Shaping a minibinder against a Moraxella PIN domain

A cysteine, set beside a glycine in a helix, is the most distinctive residue of this site on a PIN domain-containing protein from Moraxella. The binder is a helical minibinder of 63 residues. All structures and binding effects described here are computed, and none has been measured.

Target sequence: MNKYLLDTHIFIWAGCYPEKLPKHIASLLQNPSDVFYISMATFWEMQIKYQLGKLFLPRTLDELIKEIKKYHYYEILPITQTHILNLQTLEFHHKDPFDRMIISQAMCEHLTVLTVDSEIIKYPIECIS

Starting binder: MSKDEEFEELMKERFAWQLEVTGGKLSKEGVRRHVRRAALFNPVEDLEKAIEKLIKFVEKLKQ

Modelled complex:
């Protein structure tokens, strides 16, 4: 059993544009034995993009989160004080605050990050890309 | 077309591609997971009915 943390692009692509996923990530997401986490930082970023008109959602973010908790094969990863304080250790290869939180959470929780972002890969975390 | 028919057609295209790239390794549970993930971002009224139709569609493709 493996535990993965999706970056925001991978999460959105899995639902909206699965043809953009690397083939091996698309295959991994179908594995029933593995656990797939979505950070609360991803939902924060999505809410911003939704209000700016840069992301289409057929439902509110509240409704989307409720569906995930009810039926879907994602686990929601809350942001903790430990995750926030661990940001002190991160080099500034990546400036996006949401991606930096995902990296910090992966470090703290020992999660493998699913990503295509060449800057995330530079950090001392396990990545699949 | 209805919302559900549009969603189903989108998913049929995706599953044809998925079967090609996975060498036919798409289980019924894999179909459910994929459809539920897509439904987070696409309009659909009767998701369970769409899932059942798409499971049947994928099973036919695997034959």
């Amino acid at each position: 059993m493996n535990k993965y943390l999706l970056d925001t692009h991978i999460f959105i692509w899995a639902g909206c544009y699965p043809e953009k996923l690397p083939k091996h990530i698309a295959s991994l997401l179908q594995n029933p034995s593995d656990v797939f986490y979505i950070s609360m930082a991803t939902f924060w970023e999505m809410q911003i993009k939704y209000q700016l008109g840069k992301l289409f959602l057929p439902r509110t973010l509240d409704e989307l989160i409720k569906e995930i908790k009810k039926y879907h094969y994602y686990e929601i990863l809350p942001i903790t004080q430990t995750h926030i304080l661990n940001l002190q250790t991160l080099e500034f290869h990546h400036k996006d605050p949401f991606d930096r939180m995902i990296i910090s959470q992966a470090m703290c929780e020992h999660l493998t990050v699913l990503t295509v972002d060449s800057e995330i890969i530079k950090y001392p975390i396990e990545c699949i890309s | 077309m209805s919302k559900d028919e549009e969603f189903e057609e989108l998913m049929k295209e995706r599953f044809a591609w998925q079967l090609e790239v996975t060498g036919g390794k798409l289980s019924k549970e894999g179909v459910r997971r994929h459809v539920r993930r897509a439904a987070l971002f696409n309009p659909v009224e009767d998701l369970e009915k769409a899932i059942e139709k798409l499971i049947k569609f994928v099973e036919k493709l695997k034959q």

Each variant is made from the current lead and compared with it, beginning with the starting binder.

What happens with Ala38Gln? The binder's Ala38, in helix 2, only grazes target Gly15.

Result: The modelled interaction is about unchanged, and the edit is not kept. Glutamine rests against target Gly15 and Pro18, but binder Arg14 loses its hydrogen bond to the Gly15 backbone, so gain and loss may cancel.

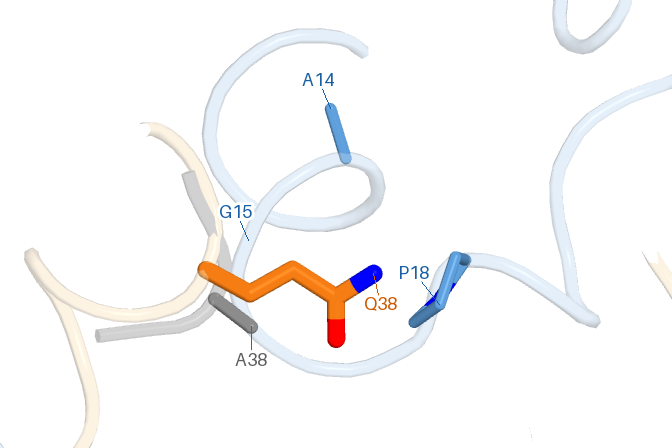
Ala38Gln near target Ala14, Gly15 and Pro18, with the old side chain gray, the new one orange and target residues blue. Each close-up shows one of several predicted models, with close polar atoms joined by dashes; the text follows the consensus of the predictions, so the two can differ.

How do Trp17Ile, Ala38Thr and Phe41Leu fare together? Binder Trp17, in helix 1, lies against target Glu19. In helix 2, Ala38 skims target Gly15, while Phe41 sits among target Phe11, Ile12, Gly15, Cys16, Met46 and Leu57.

Result: The combination is computed to be unfavorable and is dropped. The model cannot place this binder reliably. Losing two aromatic rings may cost packing, but no single edit can be blamed.

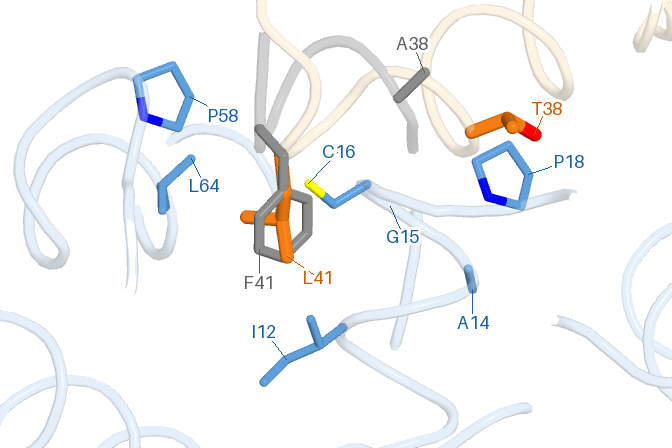
Phe41Leu and Ala38Thr with target Ile12, Gly15, Cys16, Pro18 and Leu64.

What does Leu40Ala do? This leucine in the binder's helix 2 contacts target Phe11, Leu64 and Ile68.

Result: The variant is expected to be a weaker binder and is set aside. Its position on the target is uncertain. A methyl group is probably too small to cover the hydrophobic patch that leucine reaches.

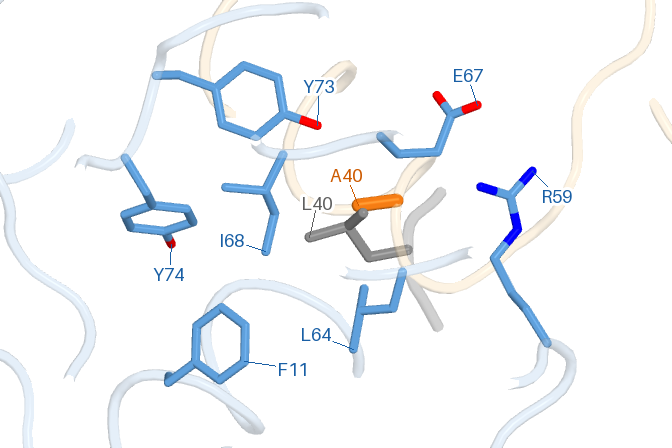
Leu40Ala with target Phe11, Leu64, Glu67, Ile68 and Tyr74.

What about Arg37Asn, Leu40Phe and Phe41Tyr, all in helix 2? Binder Arg37 lies against target Leu29 and Tyr74, hydrogen bonding to the Leu29 backbone and to Tyr74. Leu40 and Phe41 occupy the hydrophobic patch around target Phe11.

Result: The modelled interaction gets much weaker, so the lead stands. No trustworthy bound arrangement emerges. Shorter reach at 37, extra bulk at 40 and a hydroxyl in greasy surroundings at 41 could each contribute.

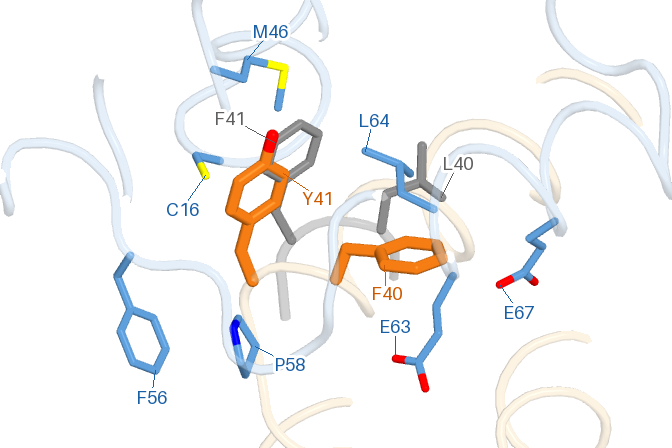
Phe41Tyr and Leu40Phe with target Cys16, Met46, Pro58, Leu64 and Glu67.

How does the binder respond to Gln18Met, Arg36Ile and Ala38Gln? Its Gln18, in helix 1, hydrogen bonds to target Gln30. In helix 2, Arg36 leans on target Tyr71 and Ala38 brushes target Gly15.

Result: The set is computed to be favorable, and all three edits enter the new lead. Met18 has no stable target contact, Ile36 touches target Tyr71 and Tyr73, and Gln38 meets target Gly15 and Pro18. Binder Arg14 trades its bond to the Gly15 backbone for a salt bridge with target Glu19, and binder Arg32 gains a hydrogen bond to Tyr73. Ala38Gln alone was neutral, so the benefit probably involves the other edits.

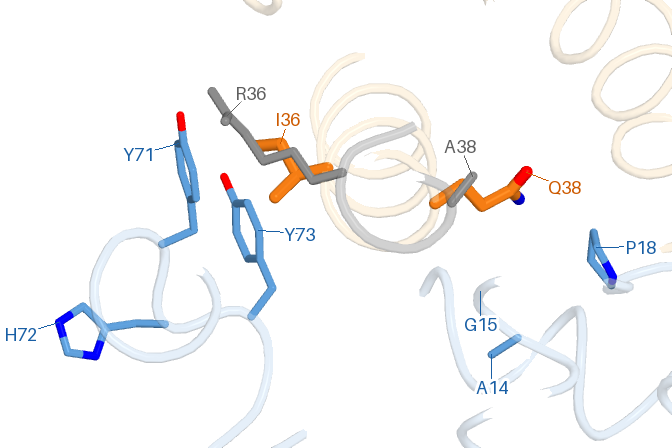
Arg36Ile and Ala38Gln with target Gly15, Pro18, Tyr71 and Tyr73.

What follows from Phe41Ala? In the current lead, this helix 2 ring touches target Phe11, Gly15, Cys16, Met46, Leu57 and Leu64.

Result: A weaker binder is expected, and Phe41 stays. Alanine retains only Gly15 and Cys16, which suggests that the ring earns its place by reaching the hydrophobic side chains beyond them.

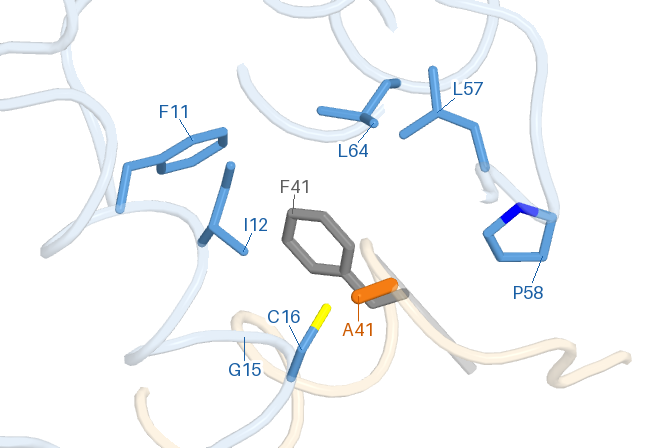
Phe41Ala with target Phe11, Gly15, Cys16, Leu57 and Leu64.

What is the effect of Arg14His? From helix 1, binder Arg14 hydrogen bonds to the backbone of target Cys16, rests on Pro18 and pairs with Glu19.

Result: The edit is computed to be unfavorable and is not adopted. Histidine keeps only the Pro18 contact. Shorter and mostly uncharged, it seems unable to replace arginine's polar links, even though binder Gln38 gains a bond to the backbone of target Ala14.

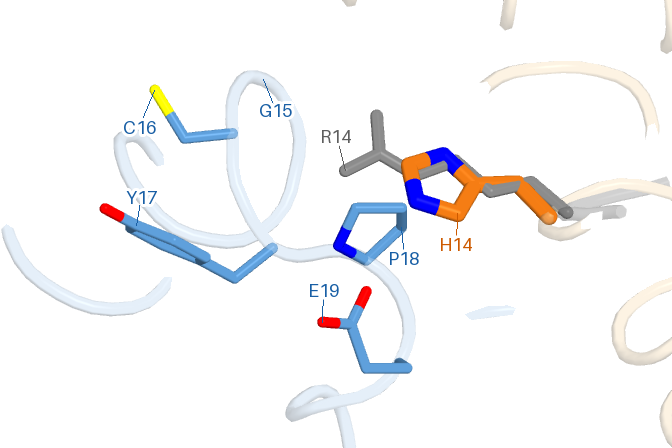
Arg14His with target Gly15, Cys16, Pro18 and Glu19.

How does Leu40Ile compare? Binder Leu40, in helix 2, now lies against target Glu67, Ile68 and Tyr74, and its backbone hydrogen bonds to target Arg59.

Result: The modelled interaction gets weaker, and leucine remains. Isoleucine keeps the backbone bond and touches target Leu64 in place of Glu67, but binder Ala39 loses its own backbone bond to Arg59. Branching close to the backbone may shift this end of the helix, so shape seems to matter as well as hydrophobicity.

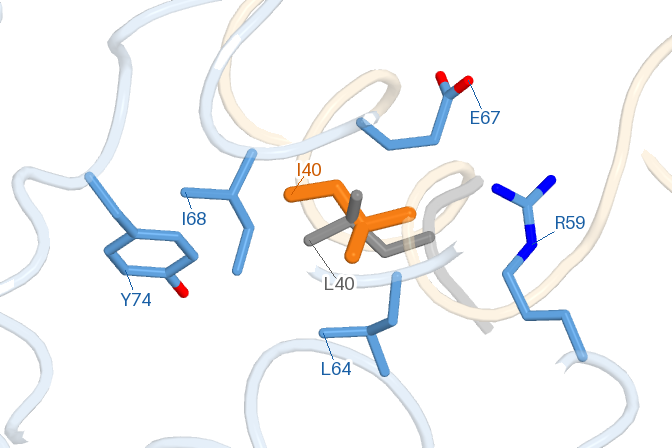
Leu40Ile with target Arg59, Leu64, Glu67, Ile68 and Tyr74.

What does Ile36Arg, a return to the starting residue, bring? Binder Ile36, in helix 2, sits against target Tyr71 and Tyr73.

Result: The edit is computed to be roughly neutral, and the lead keeps Ile36. Arginine touches both tyrosines too, although binder Glu29 and Arg32 lose hydrogen bonds to Tyr73. Either side chain apparently offers enough carbon surface for the rings, so Ile36 alone is unlikely to explain the earlier gain.

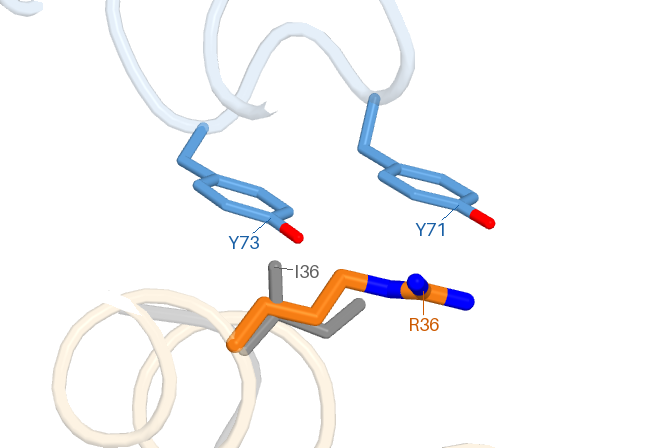
Ile36Arg with target Tyr71 and Tyr73.

What comes of Arg32Lys? The binder's Arg32, in helix 2, hydrogen bonds to target Tyr73.

Result: Predicted binding is much the same, and the lead is unchanged. Lysine hardly reaches Tyr73, implying that this hydrogen bond contributes little.

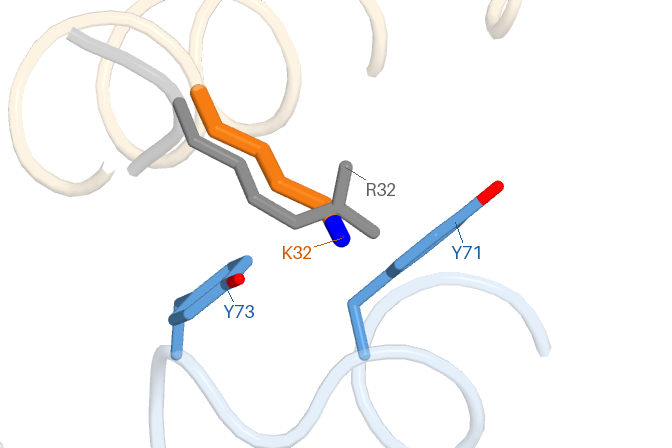
Arg32Lys with target Tyr71 and Tyr73.

What happens with His34Phe? This histidine in the binder's helix 2 rests against target Gln30.

Result: The modelled interaction gets much stronger, and the variant becomes the current lead. Phenylalanine lies against target Pro18, a natural partner for a nonpolar ring. Binder Met18 and Arg33 now contact target Gln30, and binder Val21 reaches target Ala26. The ring probably helps both helices settle onto this surface.

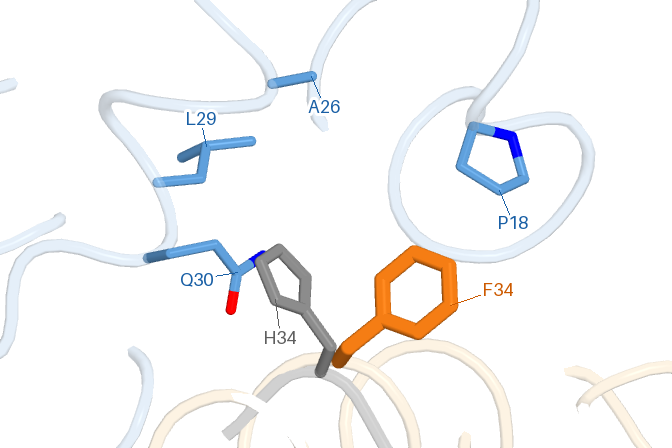
His34Phe with target Pro18, Ala26, Leu29 and Gln30.

How do Ala39Gly, Leu47Lys and Glu48Gln fare? The backbone of binder Ala39, in helix 2, bonds to target Arg59. In helix 3, Leu47 touches target Tyr71 and Glu48 hydrogen bonds to it.

Result: This variant is expected to be a weaker binder and is discarded. Gly39 keeps the backbone bond, while Gln48 has no lasting target contact. Lys47 forms a salt bridge with target Glu67 but brings its positive charge close to Arg59. That repulsion, the lost Tyr71 contacts or glycine's flexibility could be responsible.

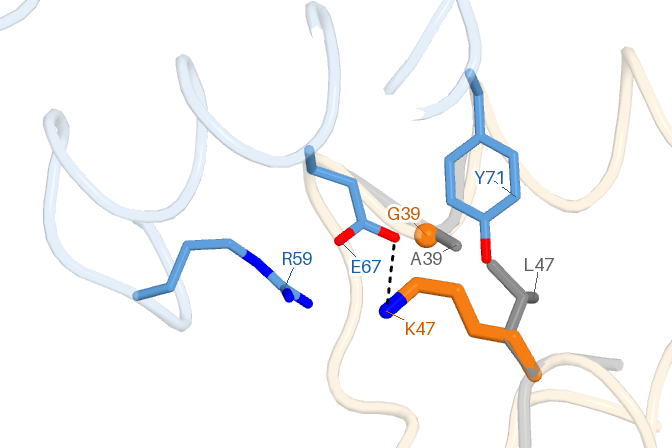
Leu47Lys and Ala39Gly with target Arg59, Glu67 and Tyr71.

What about Arg14Lys, Arg37Thr and Glu45Asn? Binder Arg14, in helix 1, engages target Cys16, Pro18 and Glu19. Arg37, in helix 2, bonds to the backbones of target Leu29 and Tyr73 and lies against Leu29 and Tyr74. Glu45, in a loop, has no regular target partner.

Result: Together the edits are computed to be highly unfavorable, and none is kept. Lys14 preserves the salt bridge but loses the Cys16 bond. Thr37 touches target Ala14 and bonds to Tyr74, yet misses both backbone partners, and Asn45 also lacks a partner. The lost backbone bonds are a plausible cause, though the edits are not separated.

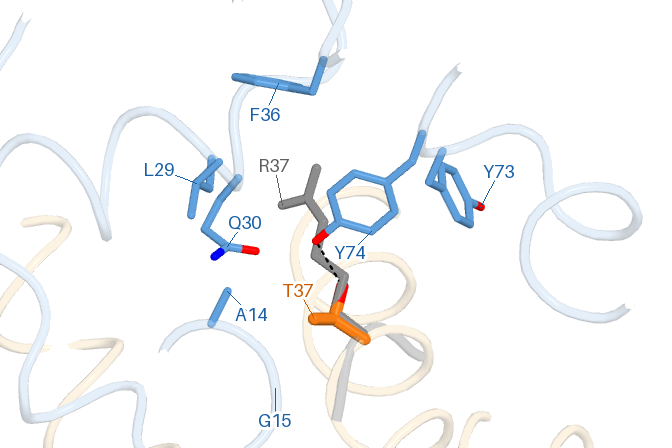
Arg37Thr with target Ala14, Leu29, Tyr73 and Tyr74.

What does Phe41Trp do? The binder's helix 2 phenylalanine nestles among target Phe11, Gly15, Cys16, Met46, Leu57 and Leu64.

Result: The modelled interaction gets weaker, so Phe41 is retained. Tryptophan gains target Ile12 but loses Phe11 and Leu64, and binder Leu40 loses target Tyr74. Since alanine also does worse, the pocket appears to suit a ring of phenylalanine's size.

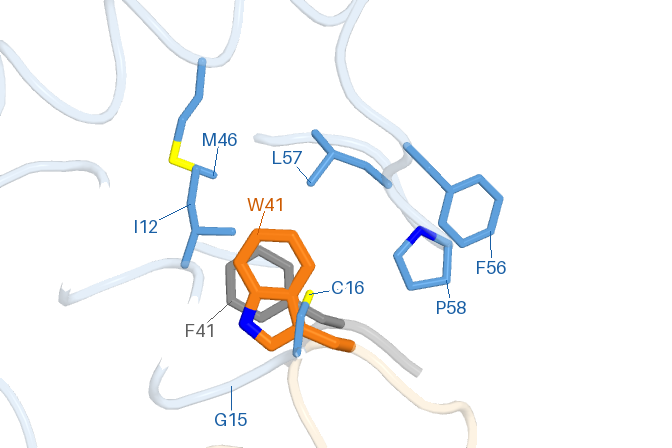
Phe41Trp with target Ile12, Gly15, Cys16, Met46 and Leu57.

How does the binder respond to Val21Ala, Phe34His and Arg37Gln? Its Val21, in helix 1, contacts target Lys23, Ala26 and Ser27. In helix 2, Phe34 rests on target Pro18, and Arg37 bonds to the backbones of target Leu29 and Tyr73.

Result: A much weaker binder is expected, and the lead holds. Ala21 keeps only Lys23, while His34 touches Pro18 and target Gln30. Gln37 bonds to target Tyr74 but loses both backbone bonds. Undoing the favorable His34Phe edit probably explains some of the decline, leaving the shares of the other two unclear.

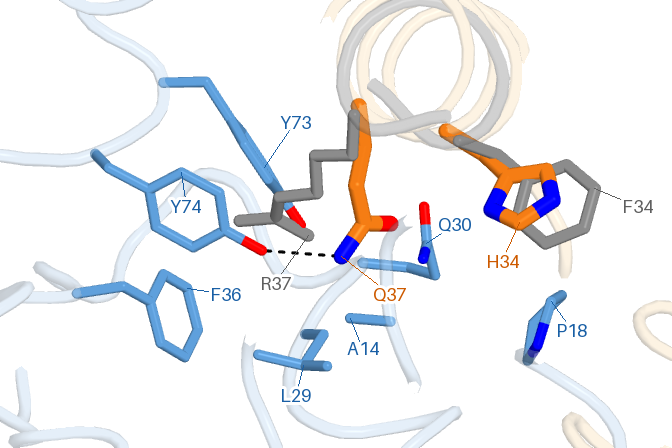
Arg37Gln and Phe34His with target Pro18, Leu29, Gln30, Tyr73 and Tyr74.

What is the effect of Gln38Asn? Binder Gln38, in helix 2, lies against target Gly15 and Pro18.

Result: The modelled interaction hardly changes, and Gln38 stays. Asparagine only brushes target Ala14, Gly15 and Pro18. As with Ala38Gln, the extent of contact here seems to matter little.

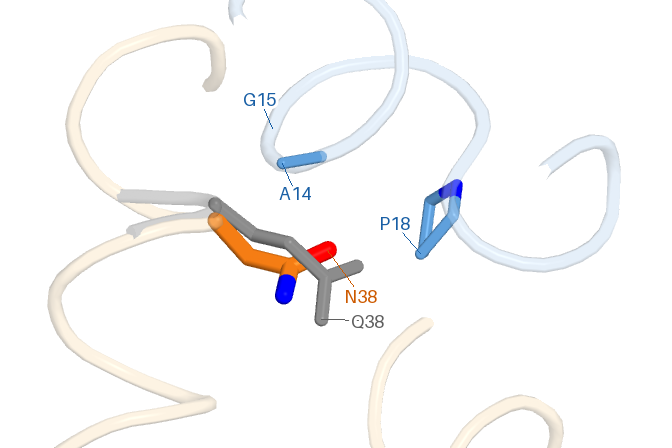
Gln38Asn with target Ala14, Gly15 and Pro18.

What comes of Thr22Met? The binder's Thr22, in helix 1, makes only glancing contact with target Gln30.

Result: The edit is computed to be favorable and is carried forward. Methionine lies against target Ser27 and Gln30, its long, flexible side chain probably covering surface that threonine cannot reach. Elsewhere, binder Pro43 gains contact with target Arg59, while binder Asn42 loses a backbone bond to it.

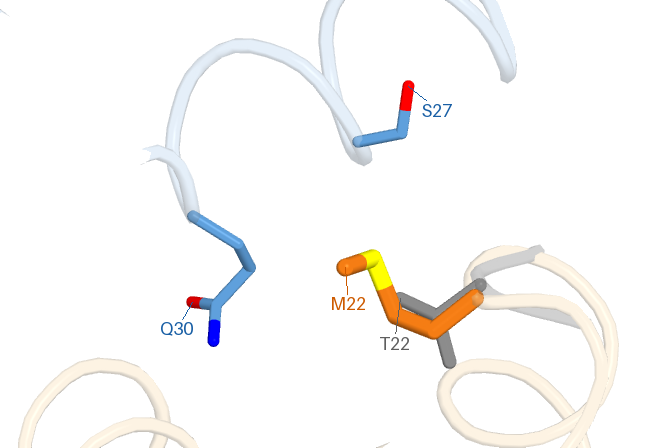
Thr22Met with target Ser27 and Gln30.

This last variant is the best overall, combining Gln18Met, Thr22Met, His34Phe, Arg36Ile and Ala38Gln. It is expected to be a much stronger binder than the starting design, and its interface is modelled with confidence.

Final binder: MSKDEEFEELMKERFAWMLEVMGGKLSKEGVRRFVIRQALFNPVEDLEKAIEKLIKFVEKLKQ

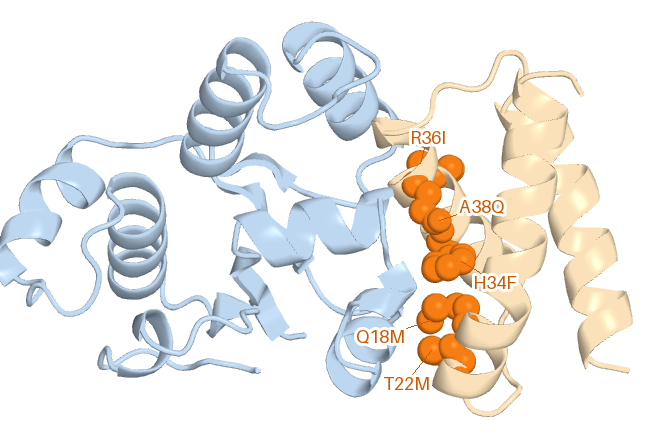
The final complex, with the target pale blue, the binder pale orange and the side chains that differ from the start as orange spheres.

For this target, the predictions favor a closely fitted hydrophobic center: leucine at binder position 40, against target Leu64, Ile68 and Tyr74, and phenylalanine at 41, among target Phe11, Cys16, Met46 and Leu57. They also favor phenylalanine at binder position 34, over target Pro18, and methionine at 22, along target Ser27 and Gln30.

Around that center, the models prefer arginine at binder position 14, reaching target Glu19 and the Cys16 backbone. Arginine at 37, bonded to the backbones of target Leu29 and Tyr73, also looks valuable, though it is only ever replaced alongside other edits. Binder positions 32, 36 and 38 tolerate the single substitutions tried. The predictions argue against alanine or isoleucine at 40, alanine or tryptophan at 41, and histidine at 14 or 34. More tentatively, they discourage shortening the side chain at 37 or placing a positive charge at 47, near target Arg59.